The starting design is an 87-residue helical minibinder that lays its first and fourth helices against a bacterial thioredoxin-like fold domain-containing protein.

Target sequence: MKLIQVLGPGCAKCQALLKNAEEAVKQLGMDAHIEKVSDINMITSFGVMMTPALVVDGELKLQGKVATVDEIKRILAS

Starting binder: SEEAEMERLMAEQMRIMEHMSEEAVERMSVNELRRMIRRARRLLRRLEKFGGKHPNKKRVLRMMIRLLRRELRAAKRQGRHHAAKQP

Structure prediction before any mutation:
């Protein structure tokens, strides 16, 4: 089971990335847990400079944009 | 409290960086980038007053400053000295 974390203070872009991550997981049929992380201390612990950010199994995969469903699918499949 | 203030300022710094990502970094001017670097350095100096506290925030700010300086060099090479306000 993959752990997928969407990092950000809860802005519209953070919500959009979350929705796209949910859709990517659904399309892949993947066993994953998706959560939002809005605590600034946790966000900085991942080394994030720009929100929203996507962390998969503890590894920062992207930051500073709302990745498309297809981009997220490629990240999750890699 | 001062801890809450530092958290607020750090979150605001990230929202400023988010704006850079949104507006295509290629359009940011030298003057805008200098201003962002100055702001990030001021926050880093405030955090340094707490000694060994806030290591992750300090590390992230140093990373932000490095990124902004890289973008500043690119903006200088491209002659982008003025704020771009595109219609």
């Amino acid at each position: 089971m993959k752990l997928i974390q969407v990092l950000g203070p809860g802005c519209a872009k953070c919500q959009a990335l979350l929705k796209n991550a949910e859709e990517a997981v659904k399309q892949l049929g993947m066993d994953a847990h998706i959560e939002k992380v809005s605590d600034i201390n946790m966000i900085t612990s991942f080394g994030v400079m720009m929100t929203p950010a996507l962390v998969v199994d503890g590894e920062l995969k992207l930051q500073g944009k709302v990745a498309t469903v297809d981009e997220i699918k490629r990240i999750l499949a890699s | 409290s001062e801890e809450a203030e530092m958290e607020r300022l750090m979150a605001e710094q990230m929202r400023i960086m988010e704006h850079m990502s949104e507006e295509a970094v290629e359009r940011m001017s030298v003057n805008e980038l200098r201003r962002m670097i100055r702001r990030a350095r001021r926050l880093l100096r405030r955090l340094e007053k707490f000694g060994g506290k806030h290591p992750n925030k300090k590390r992230v700010l140093r990373m932000m400053i490095r990124l902004l300086r890289r973008e500043l060099r690119a903006a200088k090479r491209q002659g982008r000295h003025h704020a771009a306000k595109q219609p």

Along binder helix 1, Glu7, Met10 and Met14 gather around the target's Ile40, while Met17 and Glu18 meet the target loop bearing Met50 and Thr51. Just beyond, the binder's Ser21 touches the target's Gly64, and its Glu22 pairs with the target's Lys13. Helix 4 covers the target's Thr44 and Met49. All structures and binding effects described here, however believable, are computed predictions and not measurements.

Each mutant is compared with its parent, the best design up to that point.

## Mutant 1: position 17

The binder's Met17, which rests against the target's Met50, is swapped to Tyr. This is predicted to weaken binding greatly. The model cannot place the mutant reliably on the target, so there are no new contacts to read. A rigid ring may fit poorly where flexible methionine lies in this arrangement.

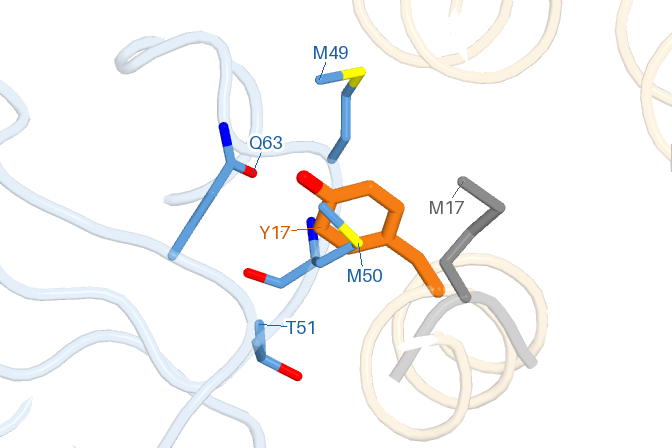
Met17 to Tyr, overlaid on the parent's pose, with the old side chain gray, the new one orange and the target's Met49, Met50, Thr51 and Gln63 blue. These views use one predicted model apiece and draw its polar contacts as dashes; the description keeps to bonds found in a majority of the models.

## Mutant 2: positions 7 and 22

Glu7 to Leu and Glu22 to Tyr remove two binder charges. Glu7 touches the target's Ile40 and hydrogen-bonds to its Asn41, and Glu22 forms the salt bridge to its Lys13. The mutant is a poorer predicted binder. Leu7 finds no lasting partner, and Tyr22 only grazes the target's Gly64. Both swaps seem to give up polar contacts for little packing, though their shares cannot be separated.

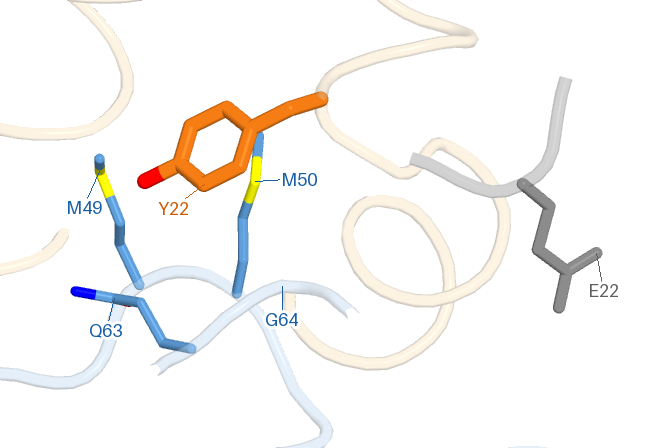
Glu22 to Tyr in the mutant's pose, near the target's Met49, Met50, Gln63 and Gly64.

## Mutant 3: positions 10, 18 and 67

The binder takes Met10 to Ile, Glu18 to Pro and Leu67 to Phe. On the target, the old residues touch Ile40 and Thr44, Thr51, and Met49 and Met50, respectively. Predicted binding is far weaker, and no dependable complex emerges. Proline, lacking a backbone NH, may disturb helix 1, but either of the other swaps could contribute.

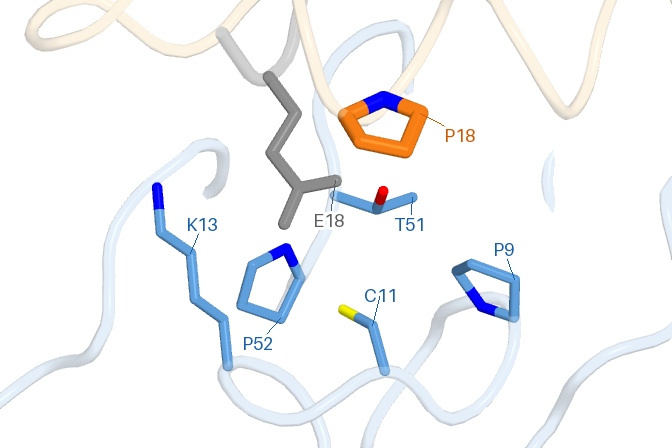
Glu18 to Pro beside the target's Pro9, Cys11, Lys13, Thr51 and Pro52.

## Mutant 4: positions 21 and 64

Ser21 to Met replaces a binder loop residue that hydrogen-bonds to the backbone of the target's Gly64, and Met64 to Glu replaces one lying against the target's Met49. By the model, this mutant is much less likely to bind, and its placement is uncertain. Losing the serine hydroxyl and setting a charge against a nonpolar side chain are both plausible costs.

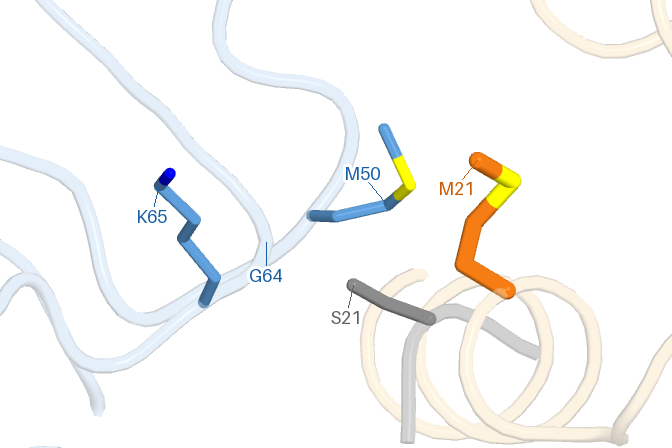
Ser21 to Met with the target's Met50, Gly64 and Lys65.

## Mutant 5: positions 14 and 15

Met14 to Gln and Arg15 to Pro alter neighbours in binder helix 1. Met14 sits on the target's Ile40 and Ile43, whereas Arg15 merely brushes its Pro9 and Cys11. The modelled interface deteriorates sharply, leaving no trustworthy arrangement. Glutamine is a polar partner for isoleucines, and proline can kink a helix, so either might be responsible.

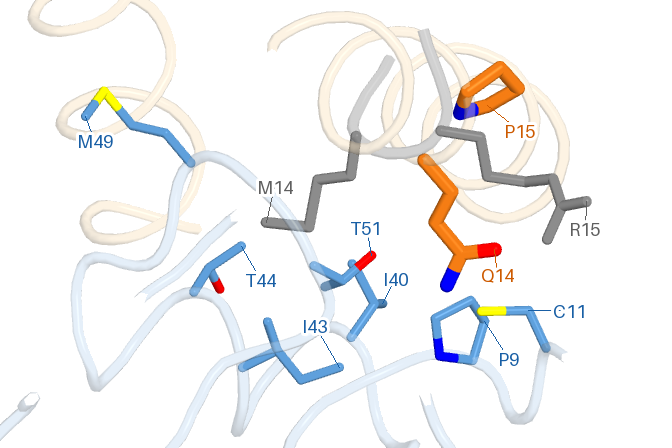
Met14 to Gln and Arg15 to Pro on the parent's pose, with target residues including Pro9, Cys11, Ile40 and Ile43.

## Mutant 6: position 56

The binder's Asn56, which contacts the target's Thr44 and Ser45, is swapped to His. Predicted binding is essentially unchanged, and the parent stays. Histidine keeps the same partners, suggesting some tolerance here. Elsewhere, contacts with the target's Thr51 and Gly64 drop away at no evident net cost.

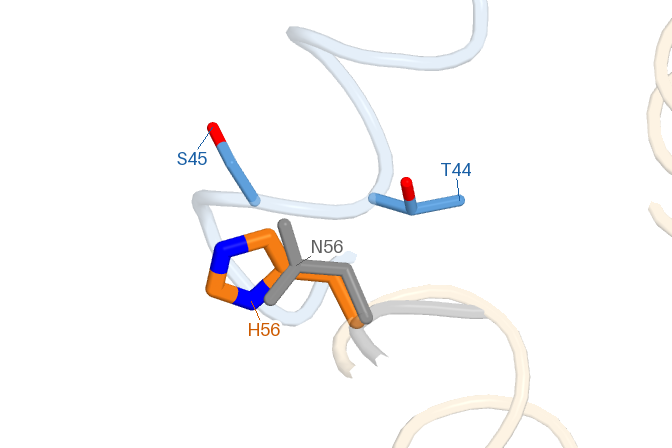
Asn56 to His next to the target's Thr44 and Ser45.

## Mutant 7: positions 18, 22 and 64

Glu18 to Asp and Glu22 to Asp shorten the binder acids that meet the target's Thr51 and Lys13, while Met64 to Trp enlarges a partner of its Met49. The mutant is about as likely to bind, by the model, and is not kept. Asp18 hydrogen-bonds to the target's Thr51, Asp22 retains the salt bridge, and Trp64 bonds to the backbone of the target's Met49. Losses elsewhere, including the binder's Ser21 leaving the target's Gly64, may offset these gains.

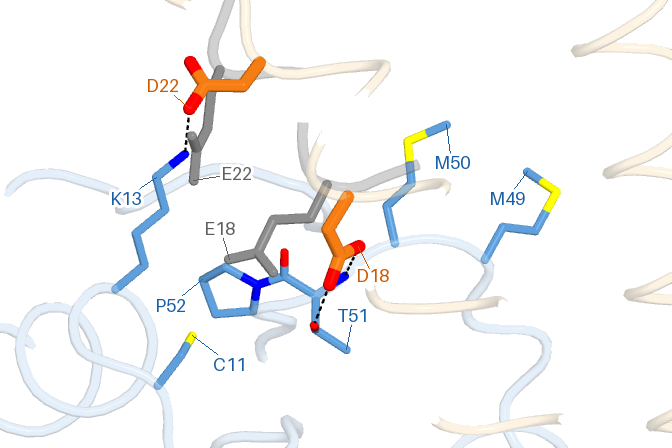
Glu18 to Asp and Glu22 to Asp among target residues including Lys13, Met50 and Thr51.

## Mutant 8: position 18

The binder's Glu18, lying against the target's Thr51, is swapped to Tyr. The change is predicted to weaken binding. Yet the ring enters a largely nonpolar target pocket lined by Pro9, Ile40, Ile43, Val48, Met49 and Thr51, and hydrogen-bonds to Thr44 and Val48 there. Meanwhile the binder's Glu7 and Met10 leave the target's Ile40. Seating the ring from this position may strain the fit, but the contacts alone do not explain the result.

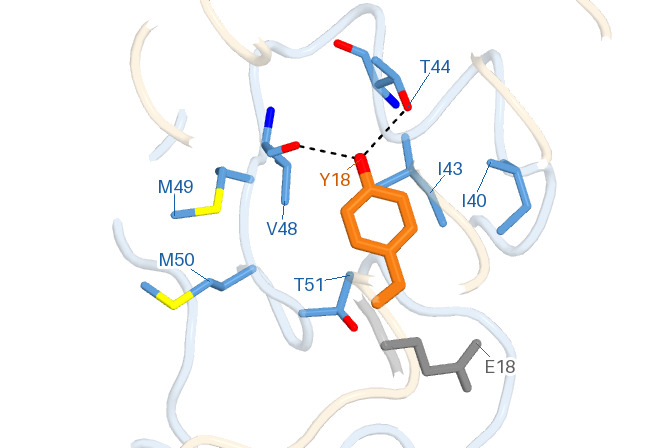
Glu18 to Tyr in the mutant's pose, with target residues including Ile40, Ile43, Thr44, Val48 and Thr51.

## Mutant 9: positions 7, 10 and 17

Binder helix 1 receives Glu7 to Leu, Met10 to Trp and Met17 to Phe. The first two sites cover the target's Ile40, Asn41 and Thr44 between them, and the third touches its Met50. This is a far poorer predicted binder, with no settled position on the target. The two rings may be too bulky for this face as it sits, although no swap is isolated.

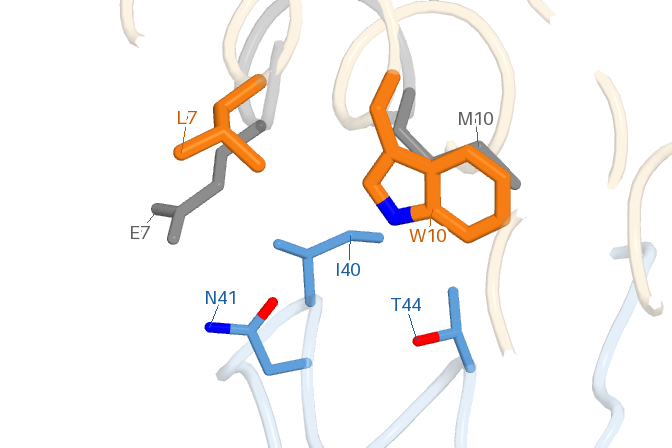
Met10 to Trp and Glu7 to Leu on the parent's pose, by the target's Ile40, Asn41 and Thr44.

## Mutant 10: positions 18, 59 and 64

The binder swaps are Glu18 to Gly, Arg59 to Tyr and Met64 to Val. Glu18 and Met64 contact the target's Thr51 and Met49, respectively, and Arg59 skims its Thr44, Ser45 and Gly47. Predicted binding is much weaker, and the model offers no credible docking. Glycine and valine both favor helices less and reach less far than the residues they replace, which may matter.

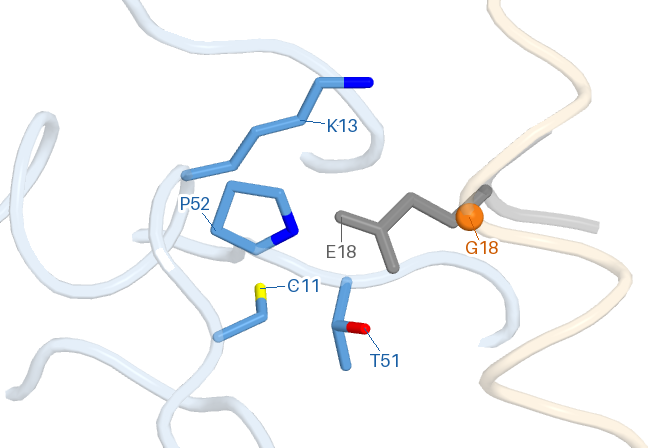
Glu18 to Gly on the parent's pose, near the target's Cys11, Lys13, Thr51 and Pro52.

## Mutant 11: positions 11, 18 and 26

Ala11 to Glu, Glu18 to Met and Glu26 to Asp come together. The binder's Ala11 hardly reaches the target's Ile40, Glu18 touches the target's Thr51, and Glu26 has no steady partner. The modelled interface improves, and this mutant becomes the parent.

The binder shifts, settling Met18 into the pocket against the target's Ile40, Val48, Met49 and Thr51, with its backbone hydrogen-bonded to Thr51. The binder's Glu11 meets the target's Ile40 as Glu7 and Met10 withdraw, and Asp26 stays out of contact. Burying a flexible nonpolar chain is the likeliest benefit, but the result belongs to all three swaps.

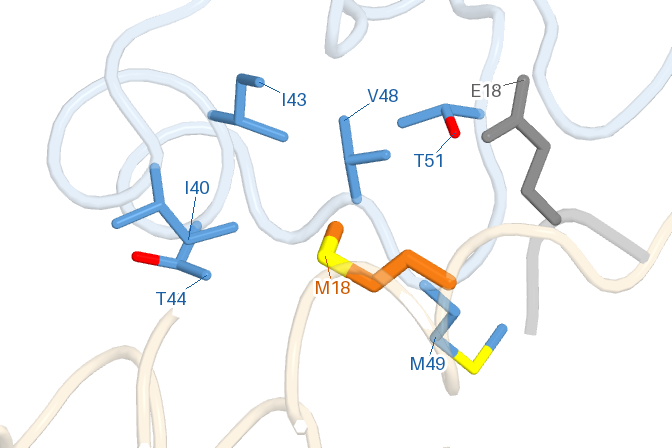
Glu18 to Met in the mutant's pose, amid the target's Ile40, Ile43, Thr44, Val48, Met49 and Thr51.

## Mutant 12: position 60

The binder's Val60, now nestled against the target's Thr44, Gly47, Val48 and Met49, is swapped to Met. This single swap is predicted to weaken binding severely. No reliable complex remains to inspect, but helix 4 probably passes too close to the target here to admit a longer side chain.

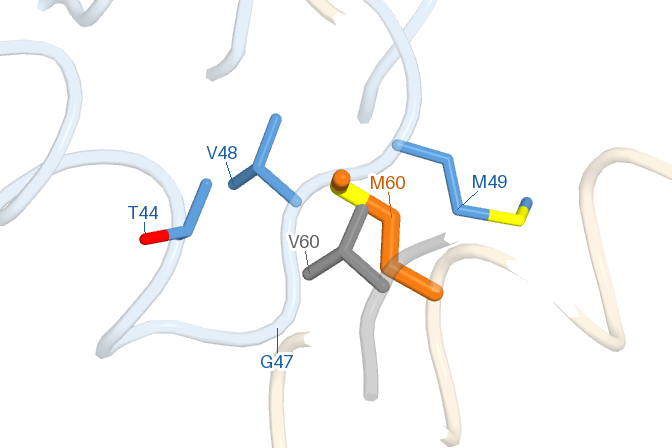
Val60 to Met facing the target's Thr44, Gly47, Val48 and Met49.

## Mutant 13: position 17

Met17 to Tyr is made in the current parent, where this binder methionine has no persistent target contact. The mutant is far less likely to bind, by the model, and cannot be placed with confidence. Lost side-chain contacts offer no explanation. Perhaps the ring has nowhere to go while the binder's Met18 holds the pocket.

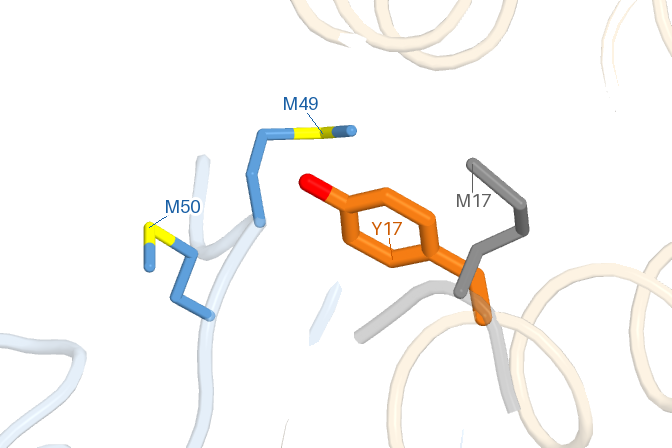
Met17 to Tyr near the target's Met49 and Met50.

## Mutant 14: positions 22, 60 and 64

The binder takes Glu22 to Asp, Val60 to Phe and Met64 to Phe. Glu22 now touches the target's Met50 and shares a backbone hydrogen bond with its Gly64, while the other two both meet its Met49. The modelled interface deteriorates greatly. In a shifted pose, Asp22 moves to the target's Pro9, Cys11 and Thr51, Phe60 loses the target's Gly47 and Val48, Phe64 disengages, and Met18 partly leaves the pocket. Crowding at position 60 would agree with mutant 12, though it is not isolated here.

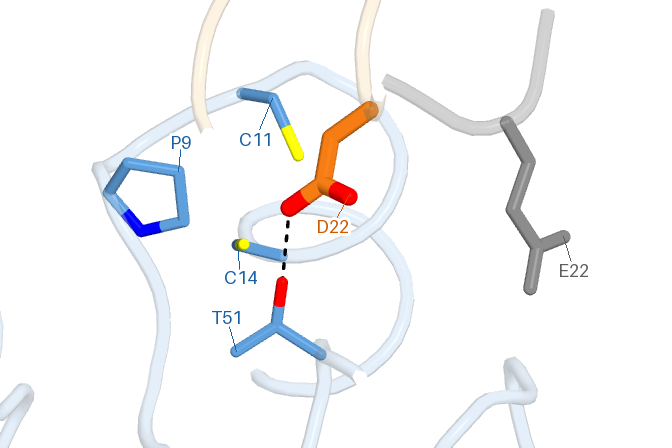
Glu22 to Asp in the mutant's pose, with the target's Pro9, Cys11, Cys14 and Thr51.

## Mutant 15: positions 22, 57 and 63

Here the binder swaps are Glu22 to His, Lys57 to Ile and Met63 to Gln. Glu22 contacts the target's Met50 and Gly64, Lys57 its Ile40, Asn41 and Thr44, and Met63 its Met49. Predicted binding is weaker. His22 keeps its partners and adds a hydrogen bond to the backbone of the target's Gln63, but Ile57 retains only the target's Thr44. That loss, or the new polar glutamine against the target's Met49, may outweigh the gain.

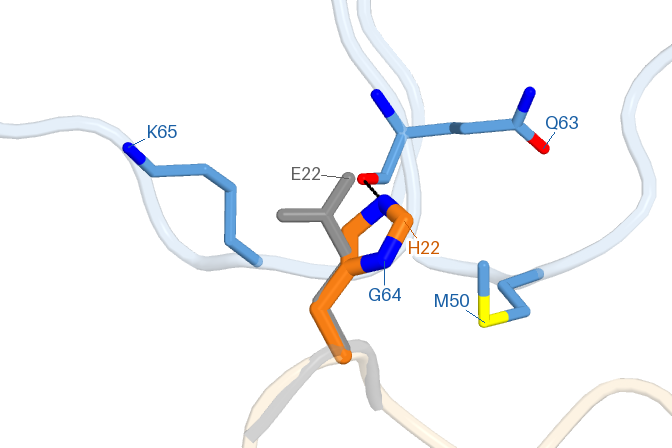
Glu22 to His beside the target's Met50, Gln63, Gly64 and Lys65.

## Mutant 16: position 57

Lys57 to Met removes the charge from a binder side chain that lies on the target's Ile40 and Thr44 and hydrogen-bonds to its Asn41. The mutant is a better predicted binder and becomes the parent.

Met57 touches only the target's Ile40, plausibly a good match for an uncharged chain. The pose also shifts: the binder's Met10 regains Ile40, its Met17 takes over the pocket, and its Met18 moves out to the target's Pro9 and Cys11. The benefit may owe as much to this reseating as to the local contact.

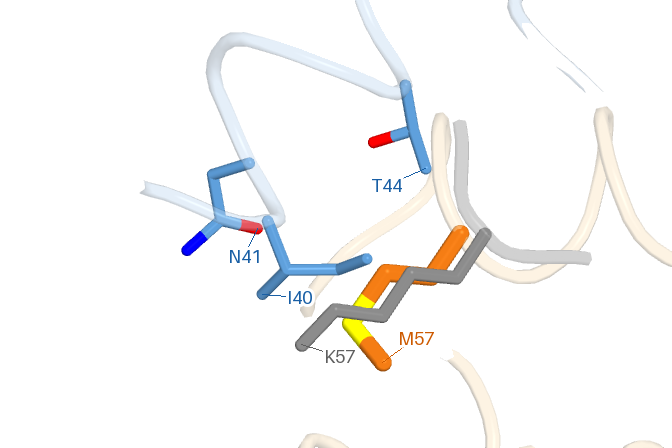
Lys57 to Met with the target's Ile40, Asn41 and Thr44.

## Mutant 17: positions 18, 54 and 57

Met18 to Val, His54 to Thr and Met57 to Asn are combined in the binder. Met18 touches the target's Pro9 and Cys11, His54 hydrogen-bonds to its Asn41, and Met57 rests on its Ile40. Together the swaps are predicted to weaken binding greatly. Val18 takes the backbone bond to the target's Thr51 away from Met17, Thr54 loses contact, and Asn57 bonds to the target's Asn41 and Thr44. Short valine may fill the pocket poorly, but the other swaps could matter as much.

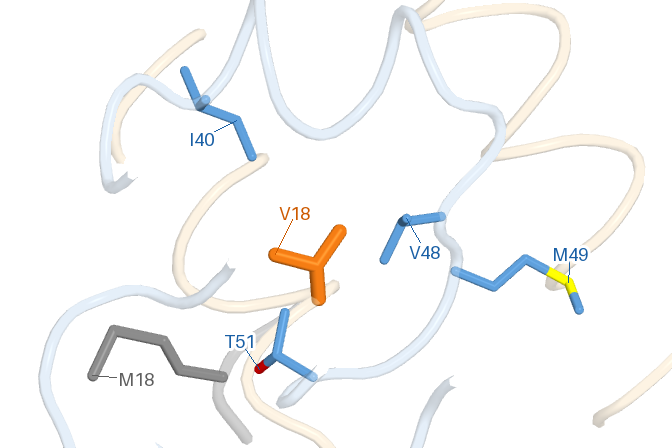
Met18 to Val in the mutant's pose, against the target's Ile40, Val48, Met49 and Thr51.

## Mutant 18: position 17

Met17 to Tyr now replaces the binder's pocket residue, which contacts the target's Ile40, Val48, Met49 and Thr51. Predicted binding is far weaker. The binder shifts, Tyr17 only grazes the target's Met49, and Met18 moves toward the target's Ile43 and Thr51. The neighbouring methionine appears to compete with the ring for the pocket.

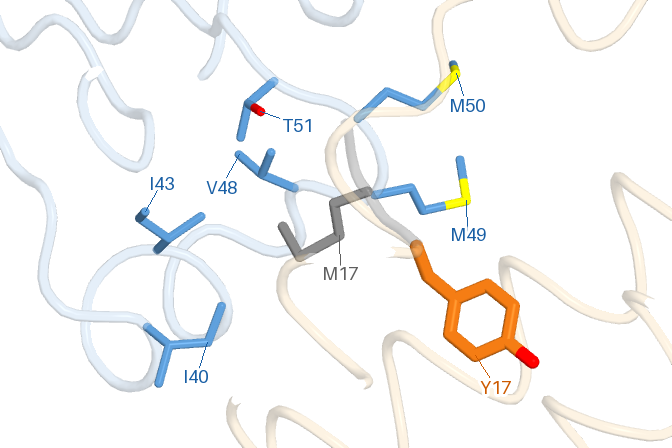
Met17 to Tyr with the target's Ile40, Ile43, Val48, Met49, Met50 and Thr51.

## Mutant 19: positions 17 and 18

Met17 to Tyr is paired with Met18 to Glu. In the parent, the first of these binder residues fills the pocket and the second lies by the target's Pro9 and Cys11. The pair is predicted to strengthen binding and is kept.

Tyr17 now contacts the target's Pro9, Ile40, Ile43, Thr44, Val48, Met49 and Thr51. Its hydroxyl bonds to the backbone of Val48, and its own backbone bonds to Thr51. Glu18 stays outside, by the target's Pro9. Only position 18 differs from mutant 18, so glutamate there is what makes Tyr17 acceptable, probably because a charged residue does not compete for a nonpolar pocket. Mutant 1 has the same pair, however, so one or more of the swaps inherited since must also matter.

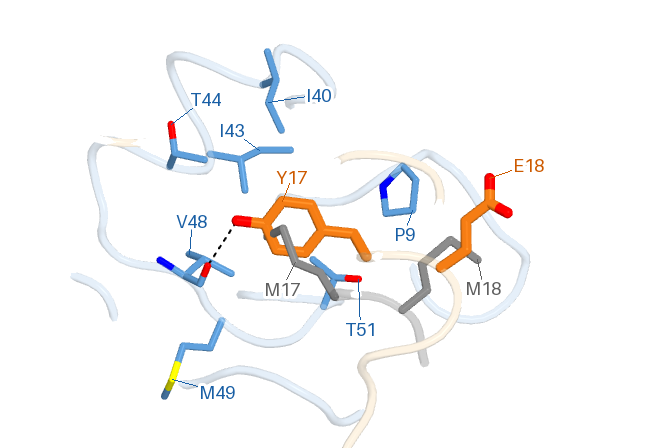
Met17 to Tyr and Met18 to Glu with the target's Pro9, Ile40, Ile43, Thr44, Val48, Met49 and Thr51.

## What the predictions favor

Mutant 19 is the best design overall and a far better predicted binder than the start. It carries Ala11 to Glu, Met17 to Tyr, Glu26 to Asp and Lys57 to Met, with position 18 back at glutamate.

Final binder: SEEAEMERLMEEQMRIYEHMSEEAVDRMSVNELRRMIRRARRLLRRLEKFGGKHPNMKRVLRMMIRLLRRELRAAKRQGRHHAAKQP

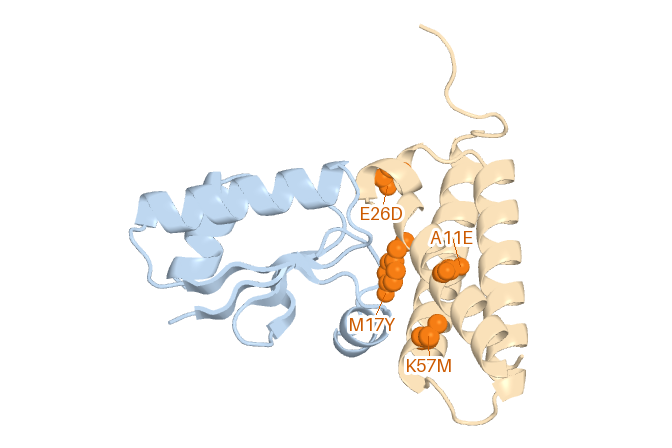
The whole final complex, with the target pale blue, the binder pale orange and the side chains that differ from the start as orange spheres.

The predictions favor one large binder side chain in the target pocket formed by Ile40, Ile43, Val48, Met49 and Thr51. Tyr17 serves best, offering a ring for the nonpolar walls and a hydroxyl for the target's backbone, but only with Glu18 beside it and the inherited swaps in place. Around it, the binder's nonpolar Met10, Met14 and Met57 cover the target's Ile40, and its Met63, Met64 and Leu67 cover the target's Met49. A compact valine at binder position 60 suits the close approach to the target's Thr44 and Gly47. At the edge, the backbones of the binder's Met20 and Glu22 bond to the target's Thr51 and Gly64, and its acidic Glu23 pairs with the target's Lys13.

The predictions disfavor a longer side chain at position 60 and a competing methionine next to Tyr17. Less certainly, since the swaps come in groups, they disfavor proline or glycine in helix 1 and polar replacements for Met14, Met63 or Met64. Added hydrogen bonds alone do not ensure stronger predicted binding, and the value of a side chain depends on how the rest of the binder seats it.